The target is a DUF4360 domain-containing protein from Micromonosporaceae.

Target sequence: MLNALTAGAMAVSSLTAPAAPPPTTEMVIDVVKTNGTGCPPGSAEVIVSPDNKAFTVSYSKFVAQVGPETAATDVRKNCQLLLNVLVPDGYTYAVAGVDYRGYANLQKGVTATESAFYYFQGESHTTEIKHELVGYLADEWQHSDRVPVESMSFLDCDNKRYLSVNTELKVDPANADRSVTNWVAMDSIDGDLETTYHVAWKRC

Starting minibinder sequence: MELTKEELIDIVVFIAFFGDYDEAKKEEYKKLLKEEVSTEELKELVKESLDISEDDLKGHKNIKELFKKAREIFQ

The predicted pose of the binder on its target:
Amino acid sequence: MLNALTAGAMAVSSLTAPAAPPPTTEMVIDVVKTNGTGCPPGSAEVIVSPDNKAFTVSYSKFVAQVGPETAATDVRKNCQLLLNVLVPDGYTYAVAGVDYRGYANLQKGVTATESAFYYFQGESHTTEIKHELVGYLADEWQHSDRVPVESMSFLDCDNKRYLSVNTELKVDPANADRSVTNWVAMDSIDGDLETTYHVAWKRC
Amino acid sequence: MELTKEELIDIVVFIAFFGDYDEAKKEEYKKLLKEEVSTEELKELVKESLDISEDDLKGHKNIKELFKKAREIFQ
């Protein structure tokens, strides 16, 4: 009966104002505080891209593990970064997506989980993402999240709020042979797999 | 004056789940701490956590009291 269907609704009206081009003055990001066993002081670094489209976080000590000589508490590590994102006058921003990246070394059947969310302090956090990793896996991993334009949460132009970015790594000790170390890390040993926060801009 | 194992666990869980309100995760971690971690290991973890700021304790009356007690014992 119907063979020419789907096409009629191609004209989709956006109800949101379009994002602005990034400002030419770079945003400045200060790490106000680190909390958690996954990011001891001095172990997380934030770098802003020159085009203001993203910032990256590198972690140097964020590893969850289970194995010989590991502490019981090593099975779960977490990190909260409180970021003071200083934006140029006349602009505000939202997180448009995140690429979470790391490395894992997991034996067959061993599972690990990466979980994350973020929020402006005093506001609701994003829906927590969870990404399960299953061994055999001795490789980099990535989990990417993108925010639809209509769902973006821009910082209010007249309010200054810290951005909290929260991540958790866990290795499930069930099914782990404790004679070998199973681990999952944010970033890599060489620090070349950083987490990338993509930024959208709006004029105030 | 001493902290019970349960009080030490409450401190450790507060730090480990700061900014995270998932009660099921907290209960799972409490079980791990009760079953796998000695009181002496918990004391060492607490000692490493005592520099938390008053801003981080704001609004957490019961845990603030535990941190005060822990600071008196370990510092």

All structures and binding outcomes here are computed predictions, not measurements.

## Mutant 1: Phe17→Glu, Phe18→His, Glu36→Trp

In the starting design, our first template, Phe17 rests against target Arg76, Phe18 lies on target Gln80, and Glu36 grazes target Ala72. Relative to the template, Phe17→Glu, Phe18→His and Glu36→Trp together are predicted to be detrimental to binding. No reliable bound structure emerges. Losing two phenyl rings may matter, but the three effects cannot be separated.

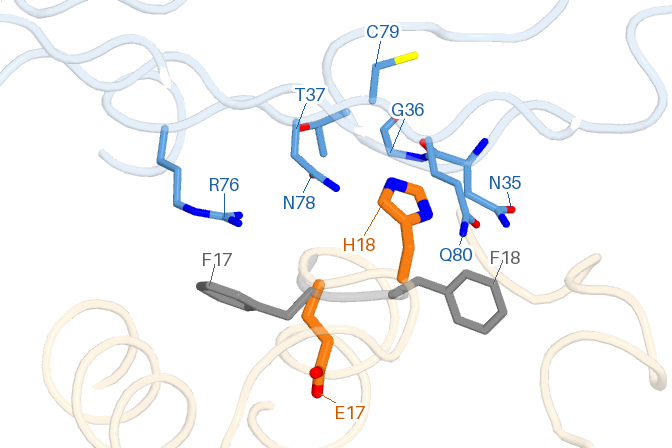
Phe18→His and Phe17→Glu overlaid on the template's pose, with old side chains gray, new ones orange, and target residues including Arg76, Asn78 and Gln80 blue. Here and below, any dashes link polar atoms that lie close in one sampled model; some don't hold up in repeat predictions, and the text doesn't count them.

## Mutant 2: Ala16→Leu

Ala16, in binder helix 1, makes backbone hydrogen bonds to target Arg76 and Asn78. The binder is modified through Ala16→Leu, and its predicted affinity falls. The mutant cannot be placed with confidence; perhaps a branched, nonpolar side chain suits these polar neighbors poorly.

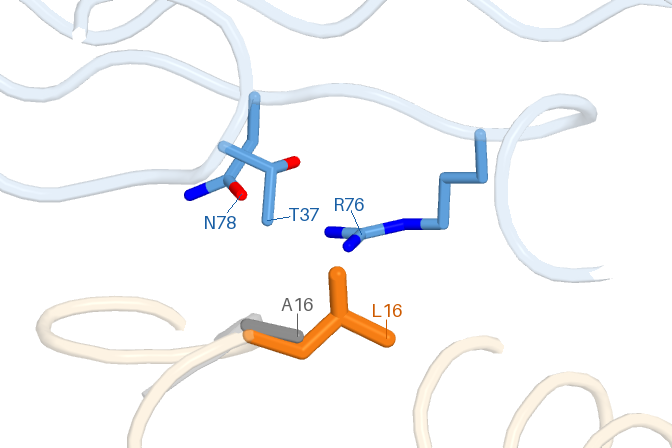
Ala16→Leu overlaid on the template's pose, beside target Thr37, Arg76 and Asn78.

## Mutant 3: Phe17→Arg, Phe18→Trp, Lys25→Val

The binder's Phe17 and Phe18 contact target Arg76 and Gln80, while Lys25, in helix 2, forms salt bridges with target Glu128 and Glu168. The variant with Phe17→Arg, Phe18→Trp and Lys25→Val is expected to engage the target less strongly than the template does. Its placement is uncertain. Repulsion from target Arg76, added bulk and lost salt bridges could each contribute.

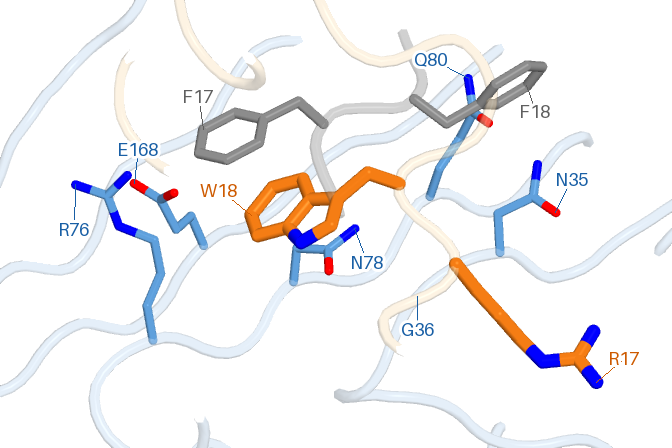
Phe18→Trp and Phe17→Arg near target Arg76, Asn78, Gln80 and Glu168.

## Mutant 4: Glu28→Trp

Glu28, in binder helix 2, pairs with target Lys170. The Glu28→Trp variant is predicted to perform worse than the template. It has no dependable binding mode, plausibly because a large neutral ring cannot replace the salt bridge.

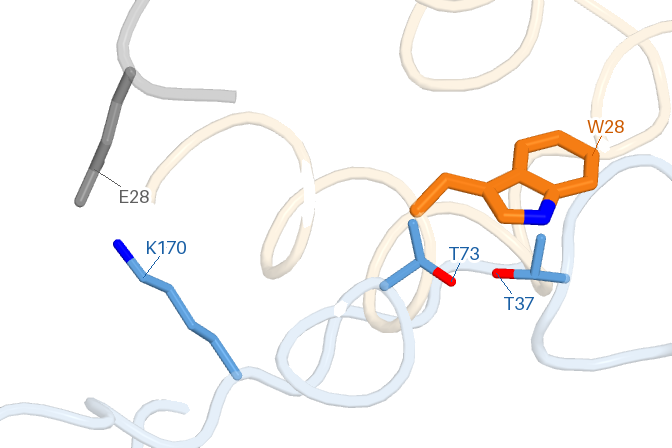
Glu28→Trp overlaid on the template's pose, with target Thr37, Thr73 and Lys170.

## Mutant 5: Phe18→Ile

Phe18, in the loop after binder helix 1, leans on target Gln80. It would seem that Phe18→Ile leaves predicted affinity much higher.

Ile18 keeps that contact and adds a backbone hydrogen bond to target Asn166. Farther along the binder, Ser53 and Asp55 reach target Gln121 and Asp56 hydrogen-bonds to target Gln80, although Lys25 loses its bridge to target Glu128. The smaller, β-branched side chain probably lets the backbone settle closer to the target's strands. This mutant becomes the template.

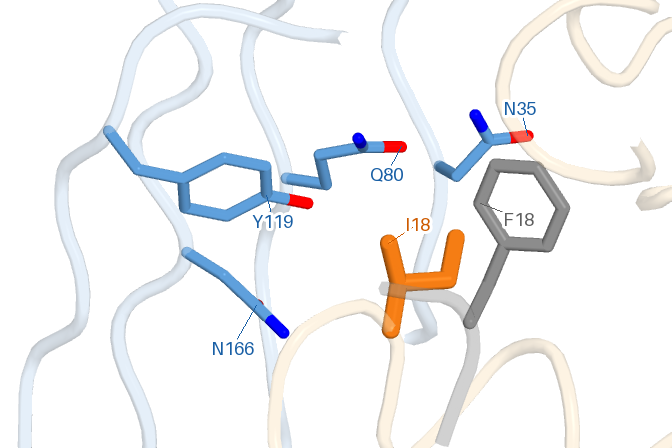
Phe18→Ile among target Asn35, Gln80, Tyr119 and Asn166.

## Mutant 6: Tyr29→His

Tyr29, in binder helix 2, lies against target Arg76. For Tyr29→His, the computed result is a regression from the template. His29 still touches the arginine, and a few contacts appear elsewhere, so the contacts alone do not explain the loss. The smaller ring may cover the arginine less well.

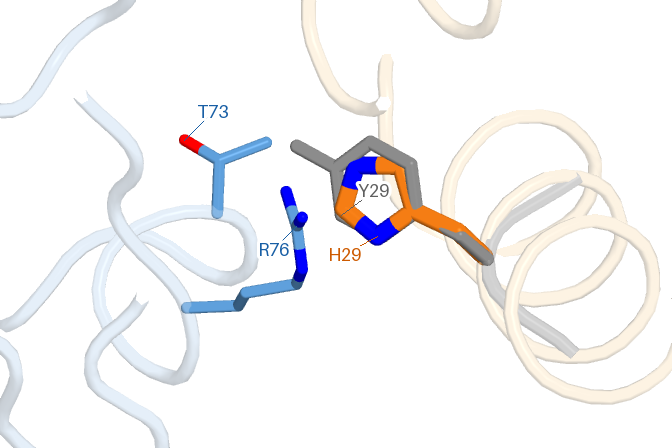
Tyr29→His beside target Thr73 and Arg76.

## Mutant 7: Tyr21→Phe, Leu33→Arg, Ile52→Arg

On the binder, Tyr21 has no steady target partner, Leu33 brushes target Thr73, and Ile52 skims target Lys33 and Asn35. Together, Tyr21→Phe, Leu33→Arg and Ile52→Arg are predicted to be highly detrimental relative to the template. No convincing complex results. Two new charges at hydrophobic positions might disturb the fold or repel target Lys33, though no mutation is isolated.

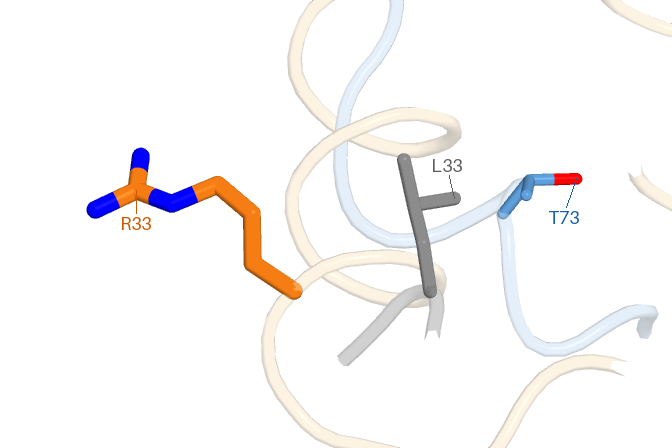
Leu33→Arg overlaid on the template's pose, near target Thr73.

## Mutant 8: Ala16→Gln

In the present template, Ala16 makes a backbone hydrogen bond to target Arg76. The binder is altered through Ala16→Gln, and its modelled affinity rises.

Gln16 retains that bond and gains both packing and a backbone hydrogen bond with target Asn78. Binder Ile15 and Gly19 add backbone bonds to target Asn35 and His125, respectively. Unlike leucine, glutamine offers reach with a polar tip, which may suit this surface. The template now carries Phe18→Ile and Ala16→Gln.

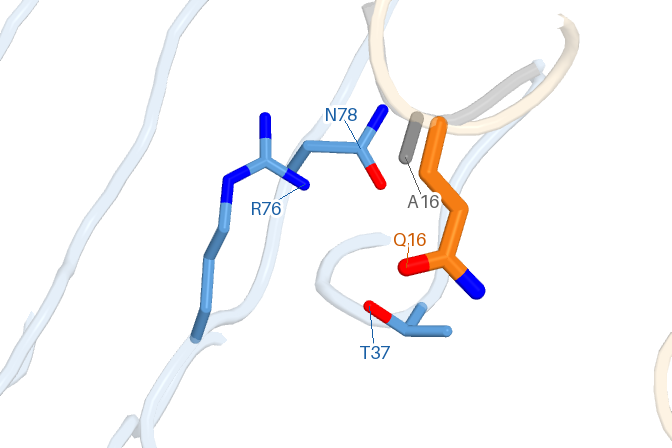
Ala16→Gln beside target Thr37, Arg76 and Asn78.

## Mutant 9: Asp51→Gln

Asp51, in a binder loop, forms a salt bridge with target Lys33. The Asp51→Gln variant is predicted to engage the target less strongly than the template does. Gln51 hardly reaches the lysine, and binder Ile15 loses its bond to target Asn35. The negative charge seems to help anchor this loop.

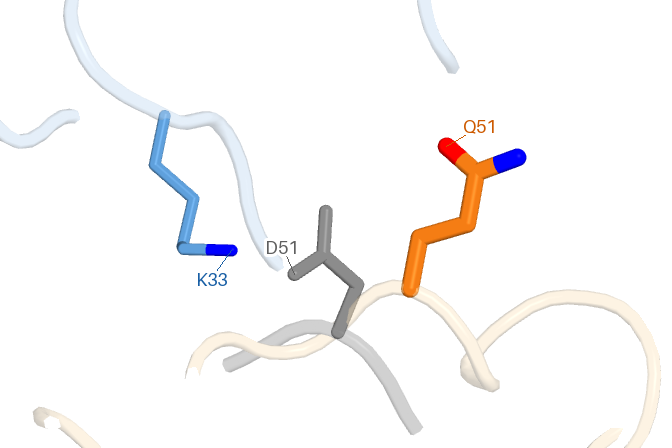
Asp51→Gln next to target Lys33.

## Mutant 10: Tyr29→Leu, Val37→Lys, Leu45→Asn

Binder Tyr29 rests on target Arg76, while Val37 in a loop and Leu45 in helix 3 both graze target Thr73. The variant with Tyr29→Leu, Val37→Lys and Leu45→Asn is computed to perform far worse than the template. Its position on the target is unresolved. The missing ring, the polar replacements for hydrophobic residues, or both could be responsible.

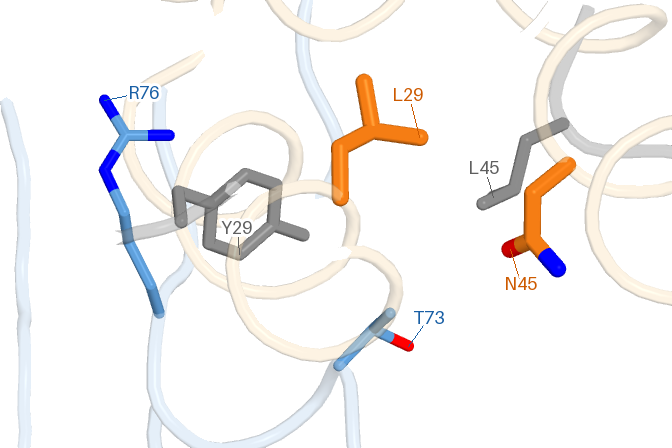
Tyr29→Leu and Leu45→Asn overlaid on the template's pose, with target Thr73 and Arg76.

## Mutant 11: Asp20→Asn

The binder's loop residue Asp20 sits on target Phe117, close to the like charges of target Glu128 and Glu168. It would seem that Asp20→Asn leaves computed affinity lower.

Asn20 keeps the packing and sheds the repulsion. However, binder Gly19 and Tyr21 let go of target His125, and Lys25 loses its bridge to target Glu168. These losses may outweigh the charge relief and the contacts gained elsewhere.

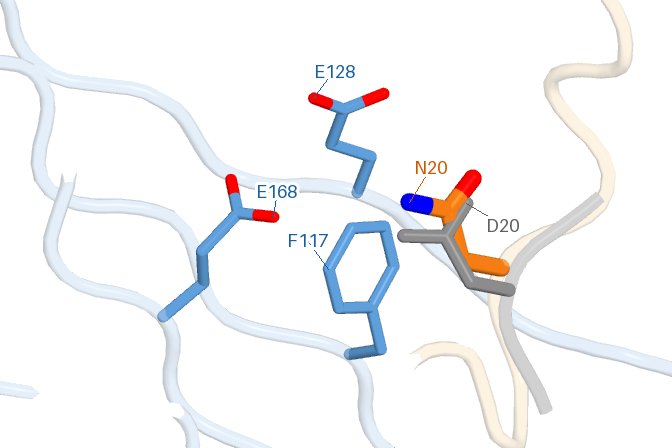
Asp20→Asn with target Phe117, Glu128 and Glu168.

## Mutant 12: Leu32→Ile

Leu32, in binder helix 2, presses against target Ala72. For Leu32→Ile, the prediction is a step back from the template. Ile32 only brushes target Ala72 and Val75, and the binder's contacts with target His125 disappear despite gains at Gln16 and Ile18. Branching nearer the backbone probably spoils the fit.

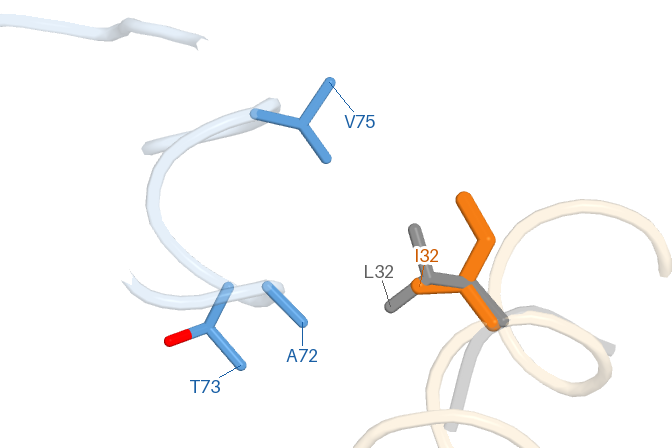
Leu32→Ile near target Ala72, Thr73 and Val75.

## Mutant 13: Tyr21→Phe

In this template, the loop residue Tyr21 lies against target His125. Tyr21→Phe is expected to be detrimental to binding by comparison. Phe21 merely skims target Thr126, and backbone bonds to target Asn35, Asn78 and His125 vanish while other contacts form. The hydroxyl may help position the loop.

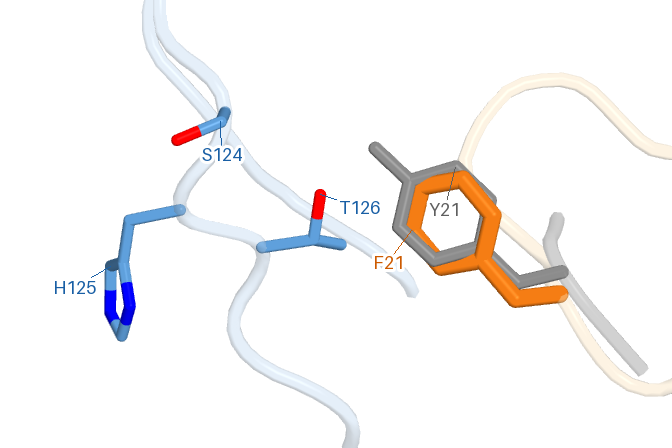
Tyr21→Phe beside target Ser124, His125 and Thr126.

## Mutant 14: Tyr29→His

Binder Tyr29 still contacts target Arg76, now in a template containing Gln16. The binder is modified through Tyr29→His, and its predicted affinity drops. His29 keeps the contact, but binder Ile15 loses its bond to target Asn35, alongside gains elsewhere. The same outcome in two templates suggests that tyrosine is the better partner for this arginine.

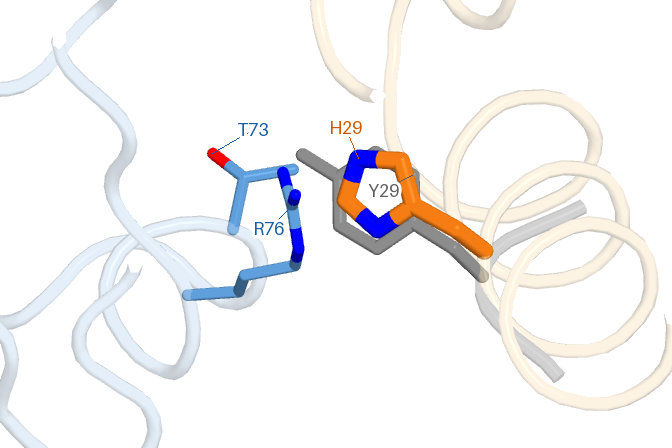
Tyr29→His with target Thr73 and Arg76.

## Mutant 15: Val12→Gly, Asp20→Asn, Lys25→Asp

Val12, in binder helix 1, makes no lasting target contact. Binder Asp20 rests on target Phe117 near Glu128 and Glu168, the target glutamates that binder Lys25 bridges. The variant with Val12→Gly, Asp20→Asn and Lys25→Asp is predicted to engage the target more strongly than the template does.

Asp25 switches partners, bridging target Arg76 and Lys170 despite lying near target Glu168. Asn20 stays on target Phe117, and Gly12 still has no steady partner. Backbone bonds also shift, with binder Ile15 now bonding to target Asn78 and Gln16 to target Asn166.

Since Asp20→Asn alone was unfavorable, neutralizing position 20 may pay only when position 25 turns acidic, but no single mutation can take the credit. All three are carried forward.

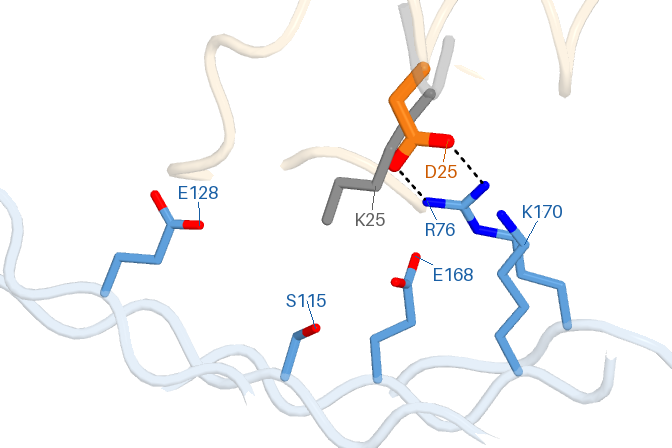
Lys25→Asp among target Arg76, Glu128, Glu168 and Lys170.

## What the target wants

The best design is mutant 15, which carries Val12→Gly, Ala16→Gln, Phe18→Ile, Asp20→Asn and Lys25→Asp and is predicted to bind far better than the start.

Final sequence: MELTKEELIDIGVFIQFIGNYDEADKEEYKKLLKEEVSTEELKELVKESLDISEDDLKGHKNIKELFKKAREIFQ

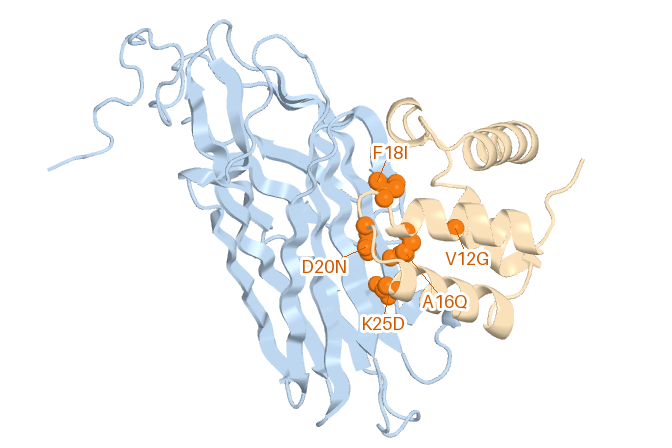
The final complex, with the target pale blue, the binder pale orange, and side chains that differ from the start as orange spheres.

The predictions favor a binder whose residues 15 to 18 make backbone hydrogen bonds to target Asn78 and Asn166. Isoleucine at 18, against target Gln80 and Tyr119, gives the clearest gain. Position 16 does better with glutamine than with alanine or leucine.

Target Arg76 is a hub, surrounded by binder Gln16, Phe17, Asp25 and Tyr29. The favored design meets the target's positive charges with acids: Asp25 with Arg76 and Lys170, Glu28 with Lys170, and Asp51 with Lys33. Binder Val37 and Leu45 add hydrophobic packing on target Thr73, while polar Ser53 and Asp56 hydrogen-bond to target Gln121.

On the binder, the predictions disfavor removing the charge at 28 or 51, and even the modest changes Tyr21→Phe, Tyr29→His and Leu32→Ile. Charged or polar replacements at 17, 33, 37, 45 and 52 also fare poorly, though they were tested only in combinations. Asn20 is favored only in the company of Gly12 and Asp25.